Engineer: The target is a DUF218 domain-containing protein.

Target sequence: MTYPFDCLTELVFVPEEEPRPADIILVPGGSHTQPMAIAAQLYHEGYAPLVLPSGGNNPKLDRTEWEHLQQIGVSLGVPEHAILREDKAKNTFDNARNSWSIIKEHQLEVNRAILVCKAYFSRRALMTYQAVFPPTVQFCVQQDSTRVNRHDWFKEEAGIKLVLTEARKIATYFEPHIPRWVERQASSR

Starting minibinder: SDDEEDEKTFLDFSLVIKVTLIAIKNLGNEEKKEKALKVIKETAEKYKNRESFKEVYEKLIRLEELLKKDASKEELMEALKEYKKAMKEAMRQ

Backbone model:
């Protein structure tokens, strides 16, 4: 079990779960290939009819994060008409807000979404999308756990830095959202 | 680099899943079957001499065998599940 930092592991890493059928697959932006490859797998396995990668300009890329992810999806056989476009987002909250706007623009009914990301990003991504999307949307998280995962993040300096950075972001970015969640739950009673 | 190798490994993984599912959905279609066999065989050759991917290689060979003998949808889906499991374990190393 049993390190003093196990609470950080549980904070940062959402538990792994089997995928469930959903209305859409959501991929927050980034330069990594693996989340979109997982999204393509889920699409081909029939878990959702649509994929929405999300992300705008990235100084490390010669194209938007959306374009980068869309090209990966197409190369893996996801048809272009199944990939919705969100190419303006500048951060994770933008990914969520802009993705919800795209969903509304296409008049889509979304009751369940699959969120696909790196394992060490999973908690912050989930909380961000939950903060933005209506409370009626249920999320299923699918994640790339092949490097920097709940069982090995602490074994190297790079993994430690990544996880502690994510923990700090979780502690920092959700201050205004906690009261909103409490108020929303009280109102729904 | 490690990122490039990981990327190629995930692309192979997704492609094998895609072509196998197409073949399963179209049992009896020789074109779809041959495409799946080609991808599976080429991918297995990449892993043939990699000790950490030994189980992946074995599961790819099993998929190939089942496709060649026109195994049932149920048998092929189970073999695909076993390949996915082996691949996930190999990529965690």
């Amino acid at each position: 079990m049993t390190y003093p930092f196990d609470c950080l592991t549980e904070l940062v890493f959402v538990p792994e779960e089997e995928p469930r059928p959903a209305d859409i697959i959501l991929v927050p932006g980034g330069s990594h290939t693996q989340p979109m490859a997982i999204a393509a797998q889920l699409y081909h396995e029939g878990y959702a009819p649509l994929v929405l990668p999300s992300g705008g300009n990235n100084p490390k890329l010669d194209r938007t994060e959306w374009e980068h992810l869309q090209q990966i999806g197409v190369s893996l056989g996801v048809p272009e008409h199944a990939i919705l476009r969100e190419d303006k987002a500048k951060n994770t909250f933008d990914n969520a807000r802009n993705s919800w706007s795209i969903i509304k623009e296409h008049q889509l009914e979304v009751n369940r979404a699959i969120l696909v990301c790196k394992a060490y990003f999973s908690r912050r991504a989930l909380m961000t999308y939950q903060a933005v999307f209506p409370p009626t949307v249920q999320f299923c998280v699918q994640q790339d756990s092949t490097r920097v995962n709940r069982h090995d993040w602490f074994k190297e300096e790079a993994g430690i830095k990544l996880v502690l950075t994510e923990a700090r972001k979780i502690a920092t970015y959700f201050e205004p959202h906690i009261p909103r969640w409490v108020e929303r739950q009280a109102s729904s009673r | 680099s490690d990122d490039e190798e990981d990327e190629k490994t995930f692309l192979d993984f997704s492609l094998v899943i895609k072509v196998t599912l197409i073949a399963i959905k179209n049992l009896g279609n020789e074109e779809k079957k041959e495409k799946a066999l080609k991808v599976i065989k080429e991918t297995a050759e990449k892993y043939k001499n990699r000790e950490s991917f030994k189980e992946v290689y074995e599961k790819l060979i099993r998929l190939e065998e089942l496709l060649k003998k026109d195994a049932s949808k149920e048998e092929l889906m189970e073999a695909l599940k076993e390949y996915k499991k082996a691949m996930k374990e190999a990529m965690r190393q």

Analyst: Every gain, loss and unchanged result here is a computational estimate, as is every structure, and none is a measurement.

Engineer: The first round takes the starting binder as its template and swaps glutamate 7 to valine and arginine 92 to histidine. What happens?

Analyst: Glu7, in helix 1, rests against the target's Thr33 and hydrogen bonds to it, while Arg92, in helix 4, forms a salt bridge with target Glu16. The variant ranks far worse, so the template stays. It has no reliable placement on the target. Losing either polar contact could matter, but the two swaps cannot be judged separately.

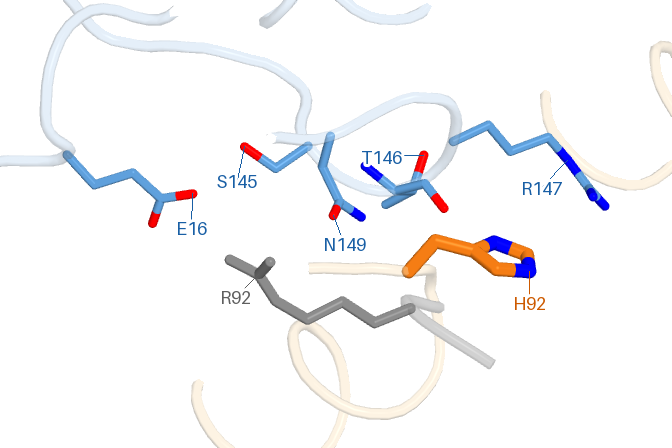
Arginine 92 to histidine, overlaid on the template's pose, with the old side chain gray, the new one orange, and target Glu16, Ser145, Thr146, Arg147 and Asn149 blue. Each close-up shows one of several predicted models, with close polar atoms joined by dashes; the discussion ignores those that don't recur across predictions.

Engineer: What about the binder's serine 52 to arginine?

Analyst: Ser52 lies in a loop with no lasting target contact. The ranking is essentially unchanged, and the swap is not kept. Arginine finds no steady partner either, probably because this loop is too far from the target.

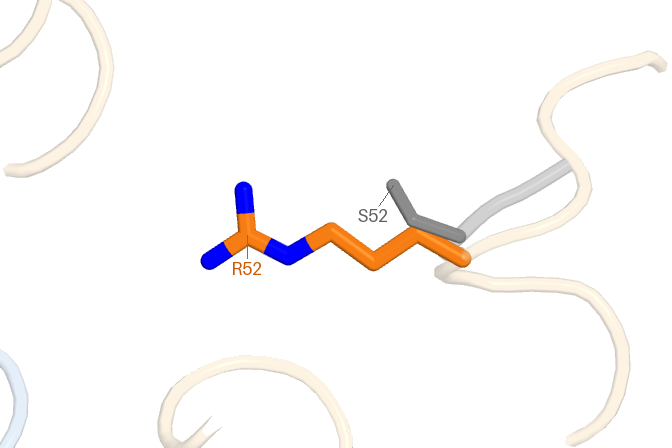
Serine 52 to arginine, with no target residue near enough to draw.

Engineer: And methionine 91 to lysine, in the binder's helix 4?

Analyst: Met91 leans against Thr146 in a target loop. The swap brings a large predicted loss, so methionine stays. With lysine the binding arrangement becomes uncertain, which suggests that a charged tip is a poor substitute for methionine's nonpolar contact.

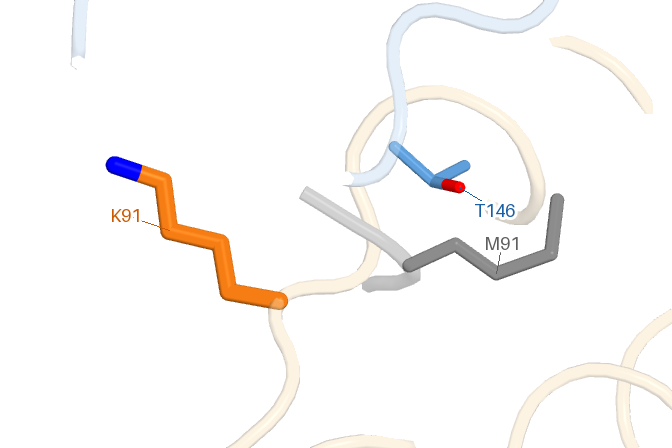
Methionine 91 to lysine, overlaid on the template's pose beside target Thr146.

Engineer: How does phenylalanine 10 to glycine fare?

Analyst: Phe10 reaches from binder helix 1 to the target's helical Gln34, Ala37 and Ile38, and across to its Asp144 and Thr146. Glycine is far inferior by the score and is dropped. No dependable pose emerges. Removing the ring probably empties that broad patch, and glycine may also loosen the helix.

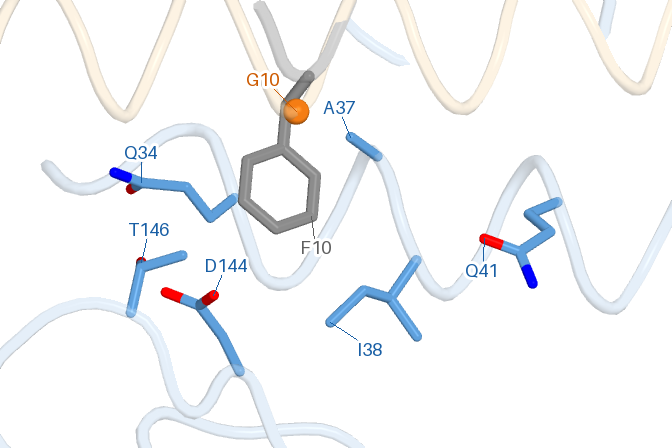
Phenylalanine 10 to glycine among target Gln34, Ala37, Ile38, Gln41, Asp144 and Thr146.

Engineer: Farther along that binder helix, what does lysine 25 to asparagine do?

Analyst: Lys25 only grazes the target's His44. The predicted effect is about neutral, and the template stands. Asn25 holds no steady contact, and binder Arg92 loses its salt bridge to target Glu16, so neither interaction seems essential here.

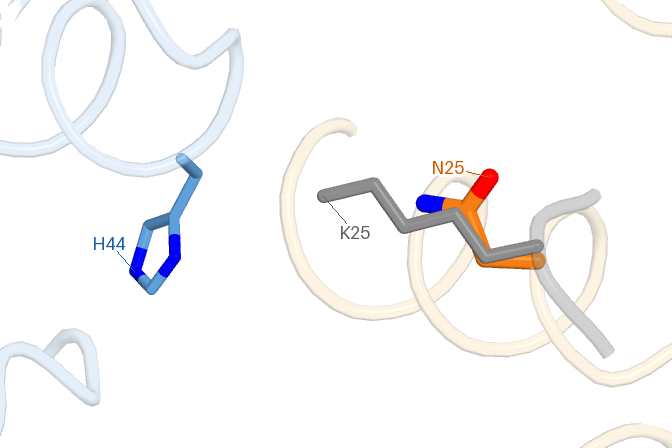
Lysine 25 to asparagine near target His44.

Engineer: What comes of isoleucine 17 to arginine?

Analyst: Ile17, in binder helix 1, sits against the target's Gln41 and Glu45. Arginine is predicted to destabilize the complex greatly and is not adopted. Although it could in principle pair with that glutamate, the binder can no longer be placed with confidence. The spot may need a compact nonpolar group against the carbon stems of those polar side chains.

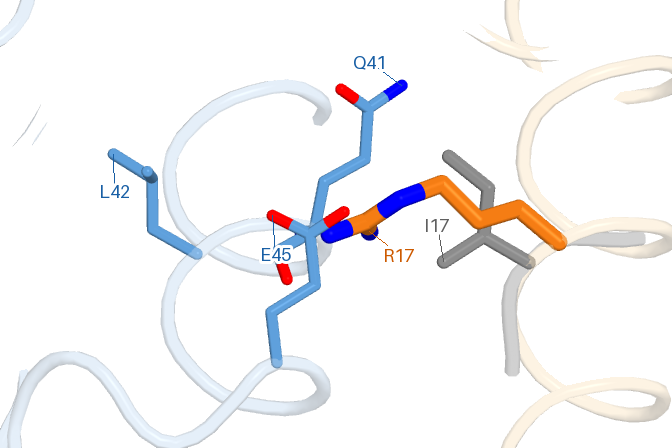
Isoleucine 17 to arginine, overlaid on the template's pose with target Gln41, Leu42 and Glu45.

Engineer: And phenylalanine 13 to asparagine, one turn back on the binder?

Analyst: Phe13 also lies against target Gln41. This swap is expected to hurt badly, so the ring stays. The variant lacks a well-defined pose, perhaps because a small amide cannot cover the glutamine as a broad aromatic face does.

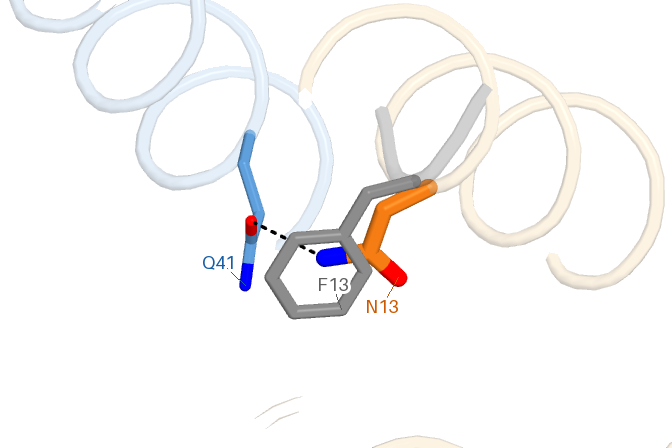
Phenylalanine 13 to asparagine beside target Gln41.

Engineer: How about leucine 21 to asparagine?

Analyst: Leu21, in binder helix 1, contacts His44 and Glu45 on the target's helix. Asparagine ranks far worse and is set aside. Its complex is too uncertain to read contacts from. The two side chains are similar in size, so the likely problem is polarity, or asparagine's weaker tendency to form a helix.

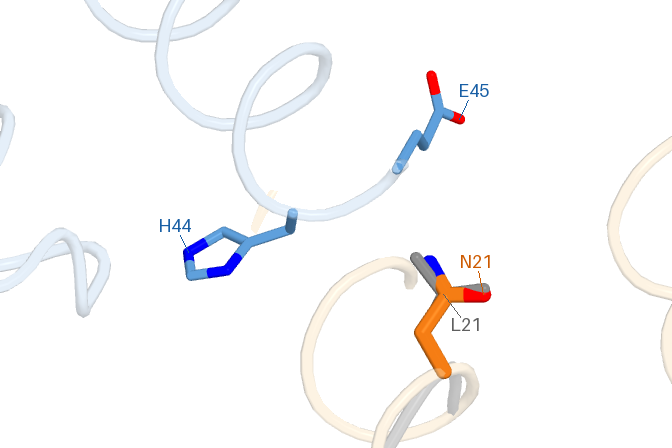
Leucine 21 to asparagine, overlaid on the template's pose with target His44 and Glu45.

Engineer: The next round pairs aspartate 3 to glutamate with leucine 21 to valine. What is the result?

Analyst: Both are in binder helix 1, where Asp3 just brushes target Gln34 and Leu21 meets target His44 and Glu45. The pair is superior by the score and becomes the template. Glu3 has no persistent contact, while Val21 stays against Glu45. Valine may be acceptable because, unlike asparagine, it remains nonpolar. The contacts do not explain the gain, however, and neither swap can take the credit alone.

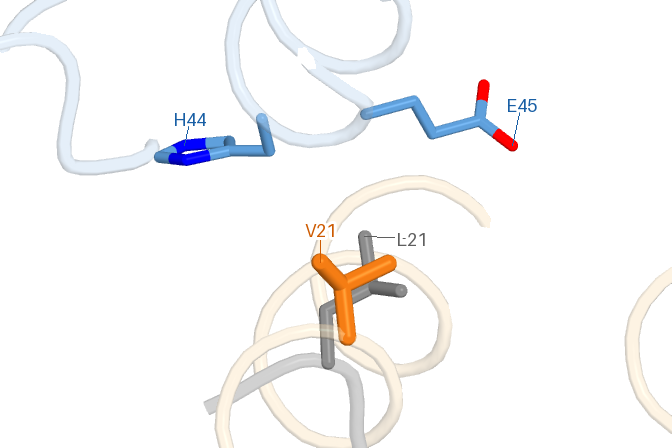
Leucine 21 to valine beside target His44 and Glu45.

Engineer: On that template, what does aspartate 6 to asparagine do?

Analyst: Asp6, in binder helix 1, lies against the target's Arg147 and forms a salt bridge with it. The swap is a predicted gain and is carried forward. Asn6 hydrogen bonds to target Gln34 and Thr146. Binder Glu3 also gains a hydrogen bond to Gln34, and binder Leu11 and Lys18 pick up contacts with target Thr33 and Gly77, respectively. An amide both donates and accepts hydrogen bonds, which may suit this polar patch better than a carboxylate does.

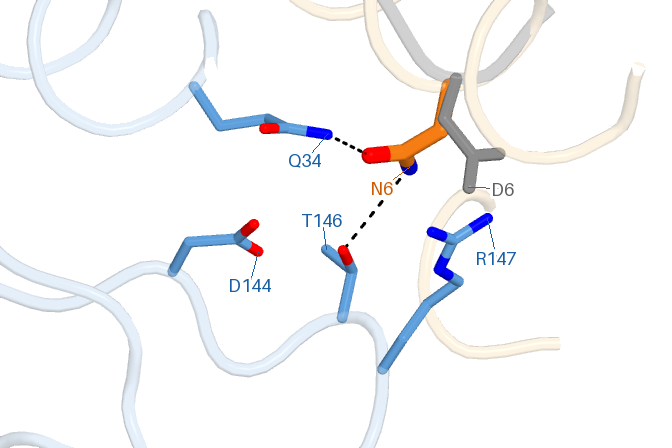
Aspartate 6 to asparagine with target Gln34, Asp144, Thr146 and Arg147.

Engineer: What about the same kind of swap next door, glutamate 7 to glutamine?

Analyst: In this template, binder Glu7 rests on target Thr33. Glutamine is far inferior by the score, so glutamate remains. Gln7 contacts target Leu76 instead, while binder Glu3 and Asn6 lose their respective hydrogen bonds to target His32 and Thr146, and binder Leu11 leaves Thr33. The glutamate may help hold this end of the helix in position.

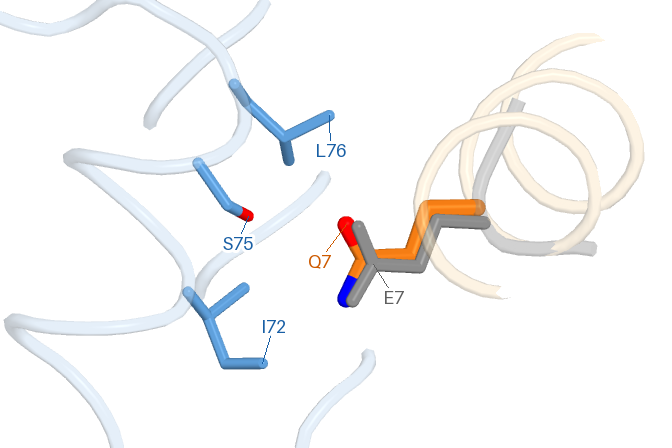
Glutamate 7 to glutamine, with the old binder overlaid on the new pose near target Ile72, Ser75 and Leu76.

Engineer: Back at binder position 10, how does phenylalanine 10 to leucine do?

Analyst: The ring still spans target Gln34, Ala37, Ile38, Asp144 and Thr146. Leucine gives a large predicted loss and is discarded. Of that patch it reaches only Gln34. Binder Val21 gains contact with target Glu45, but binder Asn6 and Arg92 lose hydrogen bonds to target Gln34 and Ser145, and binder Leu11 parts from target Thr33. Being nonpolar is apparently not enough without the ring's size and flat shape.

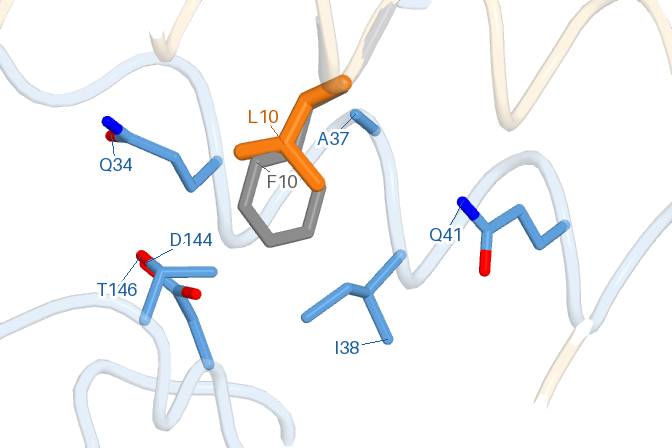
Phenylalanine 10 to leucine among target Gln34, Ala37, Ile38, Gln41, Asp144 and Thr146.

Engineer: And phenylalanine 10 to aspartate?

Analyst: Starting from the same ring contacts, this swap is predicted to destabilize the complex severely, and Phe10 is retained. Asp10 touches only target Gln34. Binder Val21 again gains target Glu45, but hydrogen bonds vanish from binder Glu3 to target His32 and Gln34, and from binder Asn6 to Gln34. Like glycine and leucine, aspartate probably underfills the site, and its charge may sit poorly near target Asp144.

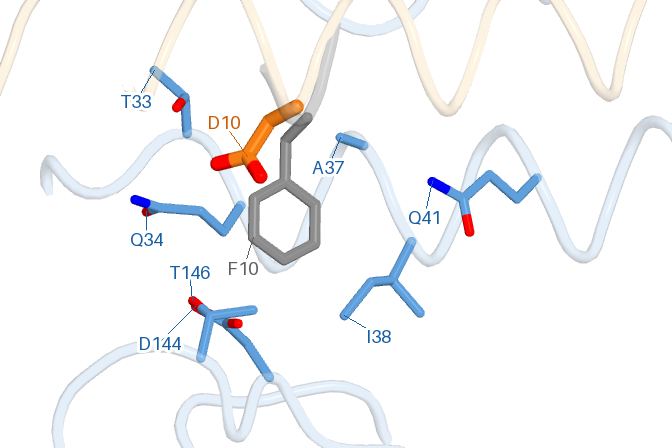
Phenylalanine 10 to aspartate among target Thr33, Gln34, Ala37, Ile38, Gln41, Asp144 and Thr146.

Engineer: In binder helix 4, what follows from lysine 84 to glutamine together with arginine 92 to lysine?

Analyst: Lys84 forms a salt bridge with target Glu45. Arg92 forms one with target Glu16, and also hydrogen bonds to the target's Ser145 and touches its Thr146. The pair ranks worse, leaving the template unchanged. Gln84 makes a hydrogen bond to Glu45, and Lys92 keeps only the salt bridge. Elsewhere, binder Asn6 gains contact with target Arg147, and binder Glu3 loses its bond to target His32. Either the lost charge pair or arginine's lost loop contacts could be responsible.

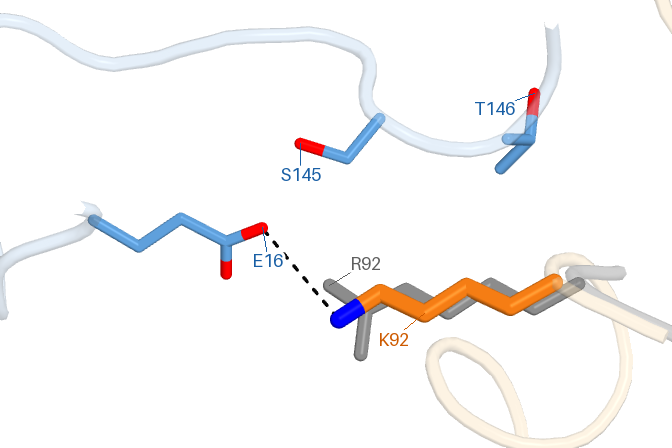
Arginine 92 to lysine with target Glu16, Ser145 and Thr146.

Engineer: What does lysine 18 to valine do?

Analyst: Lys18, in binder helix 1, lies against the target's His44 and Gly77. Valine is expected to help greatly, and this variant becomes the template. Val18 keeps just the His44 contact. Binder Glu7 now hydrogen bonds to both the side chain and backbone of target Thr33, and binder Asn6 trades its bond with target Gln34 for one with Arg147. Binder Glu3 releases target His32 and Gln34. A short nonpolar side chain may let the whole helix settle more favorably.

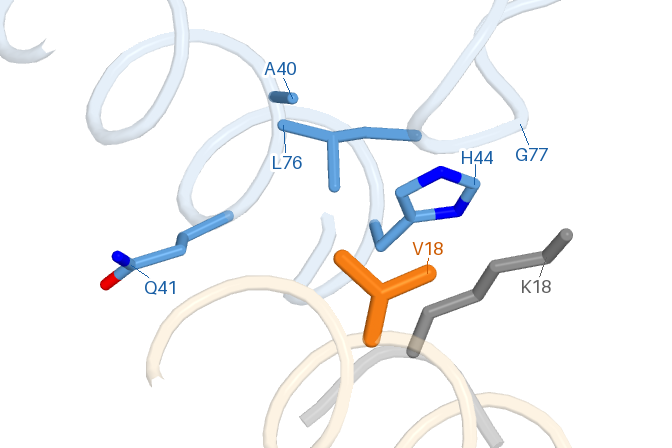
Lysine 18 to valine with target Ala40, Gln41, His44, Leu76 and Gly77.

Engineer: Which design comes out on top?

Analyst: The one carrying aspartate 3 to glutamate, aspartate 6 to asparagine, lysine 18 to valine and leucine 21 to valine. It ranks far better than the start, and its interface is predicted with confidence.

Its sequence: SDEEENEKTFLDFSLVIVVTVIAIKNLGNEEKKEKALKVIKETAEKYKNRESFKEVYEKLIRLEELLKKDASKEELMEALKEYKKAMKEAMRQ

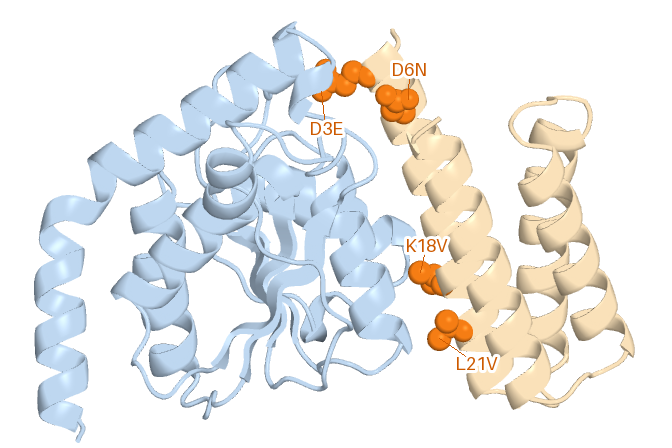
The whole final complex, with the target pale blue, the binder pale orange and side chains that differ from the start as orange spheres.

Engineer: So what does this target want from a binder?

Analyst: The predictions favor a largely nonpolar face on binder helix 1, laid along the target helix from Thr33 to Glu45. That means a broad aromatic ring at binder position 10, Phe13 and Ile17 against target Gln41, and compact nonpolar residues at binder positions 18 and 21 by target His44 and Glu45. Toward the start of helix 1, they favor a neutral amide at 6 but a glutamate at 7, facing target Thr33. In binder helix 4, they favor Met91 against target Thr146, along with Lys84 facing target Glu45 and Arg92 on the target's Ser145 loop, though those last two binder residues are never swapped alone.

They disfavor shrinking the ring at binder position 10, putting asparagine at 13 or 21, adding positive charge at 17 or 91, and neutralizing position 7. The swaps at binder positions 25 and 52 make little predicted difference.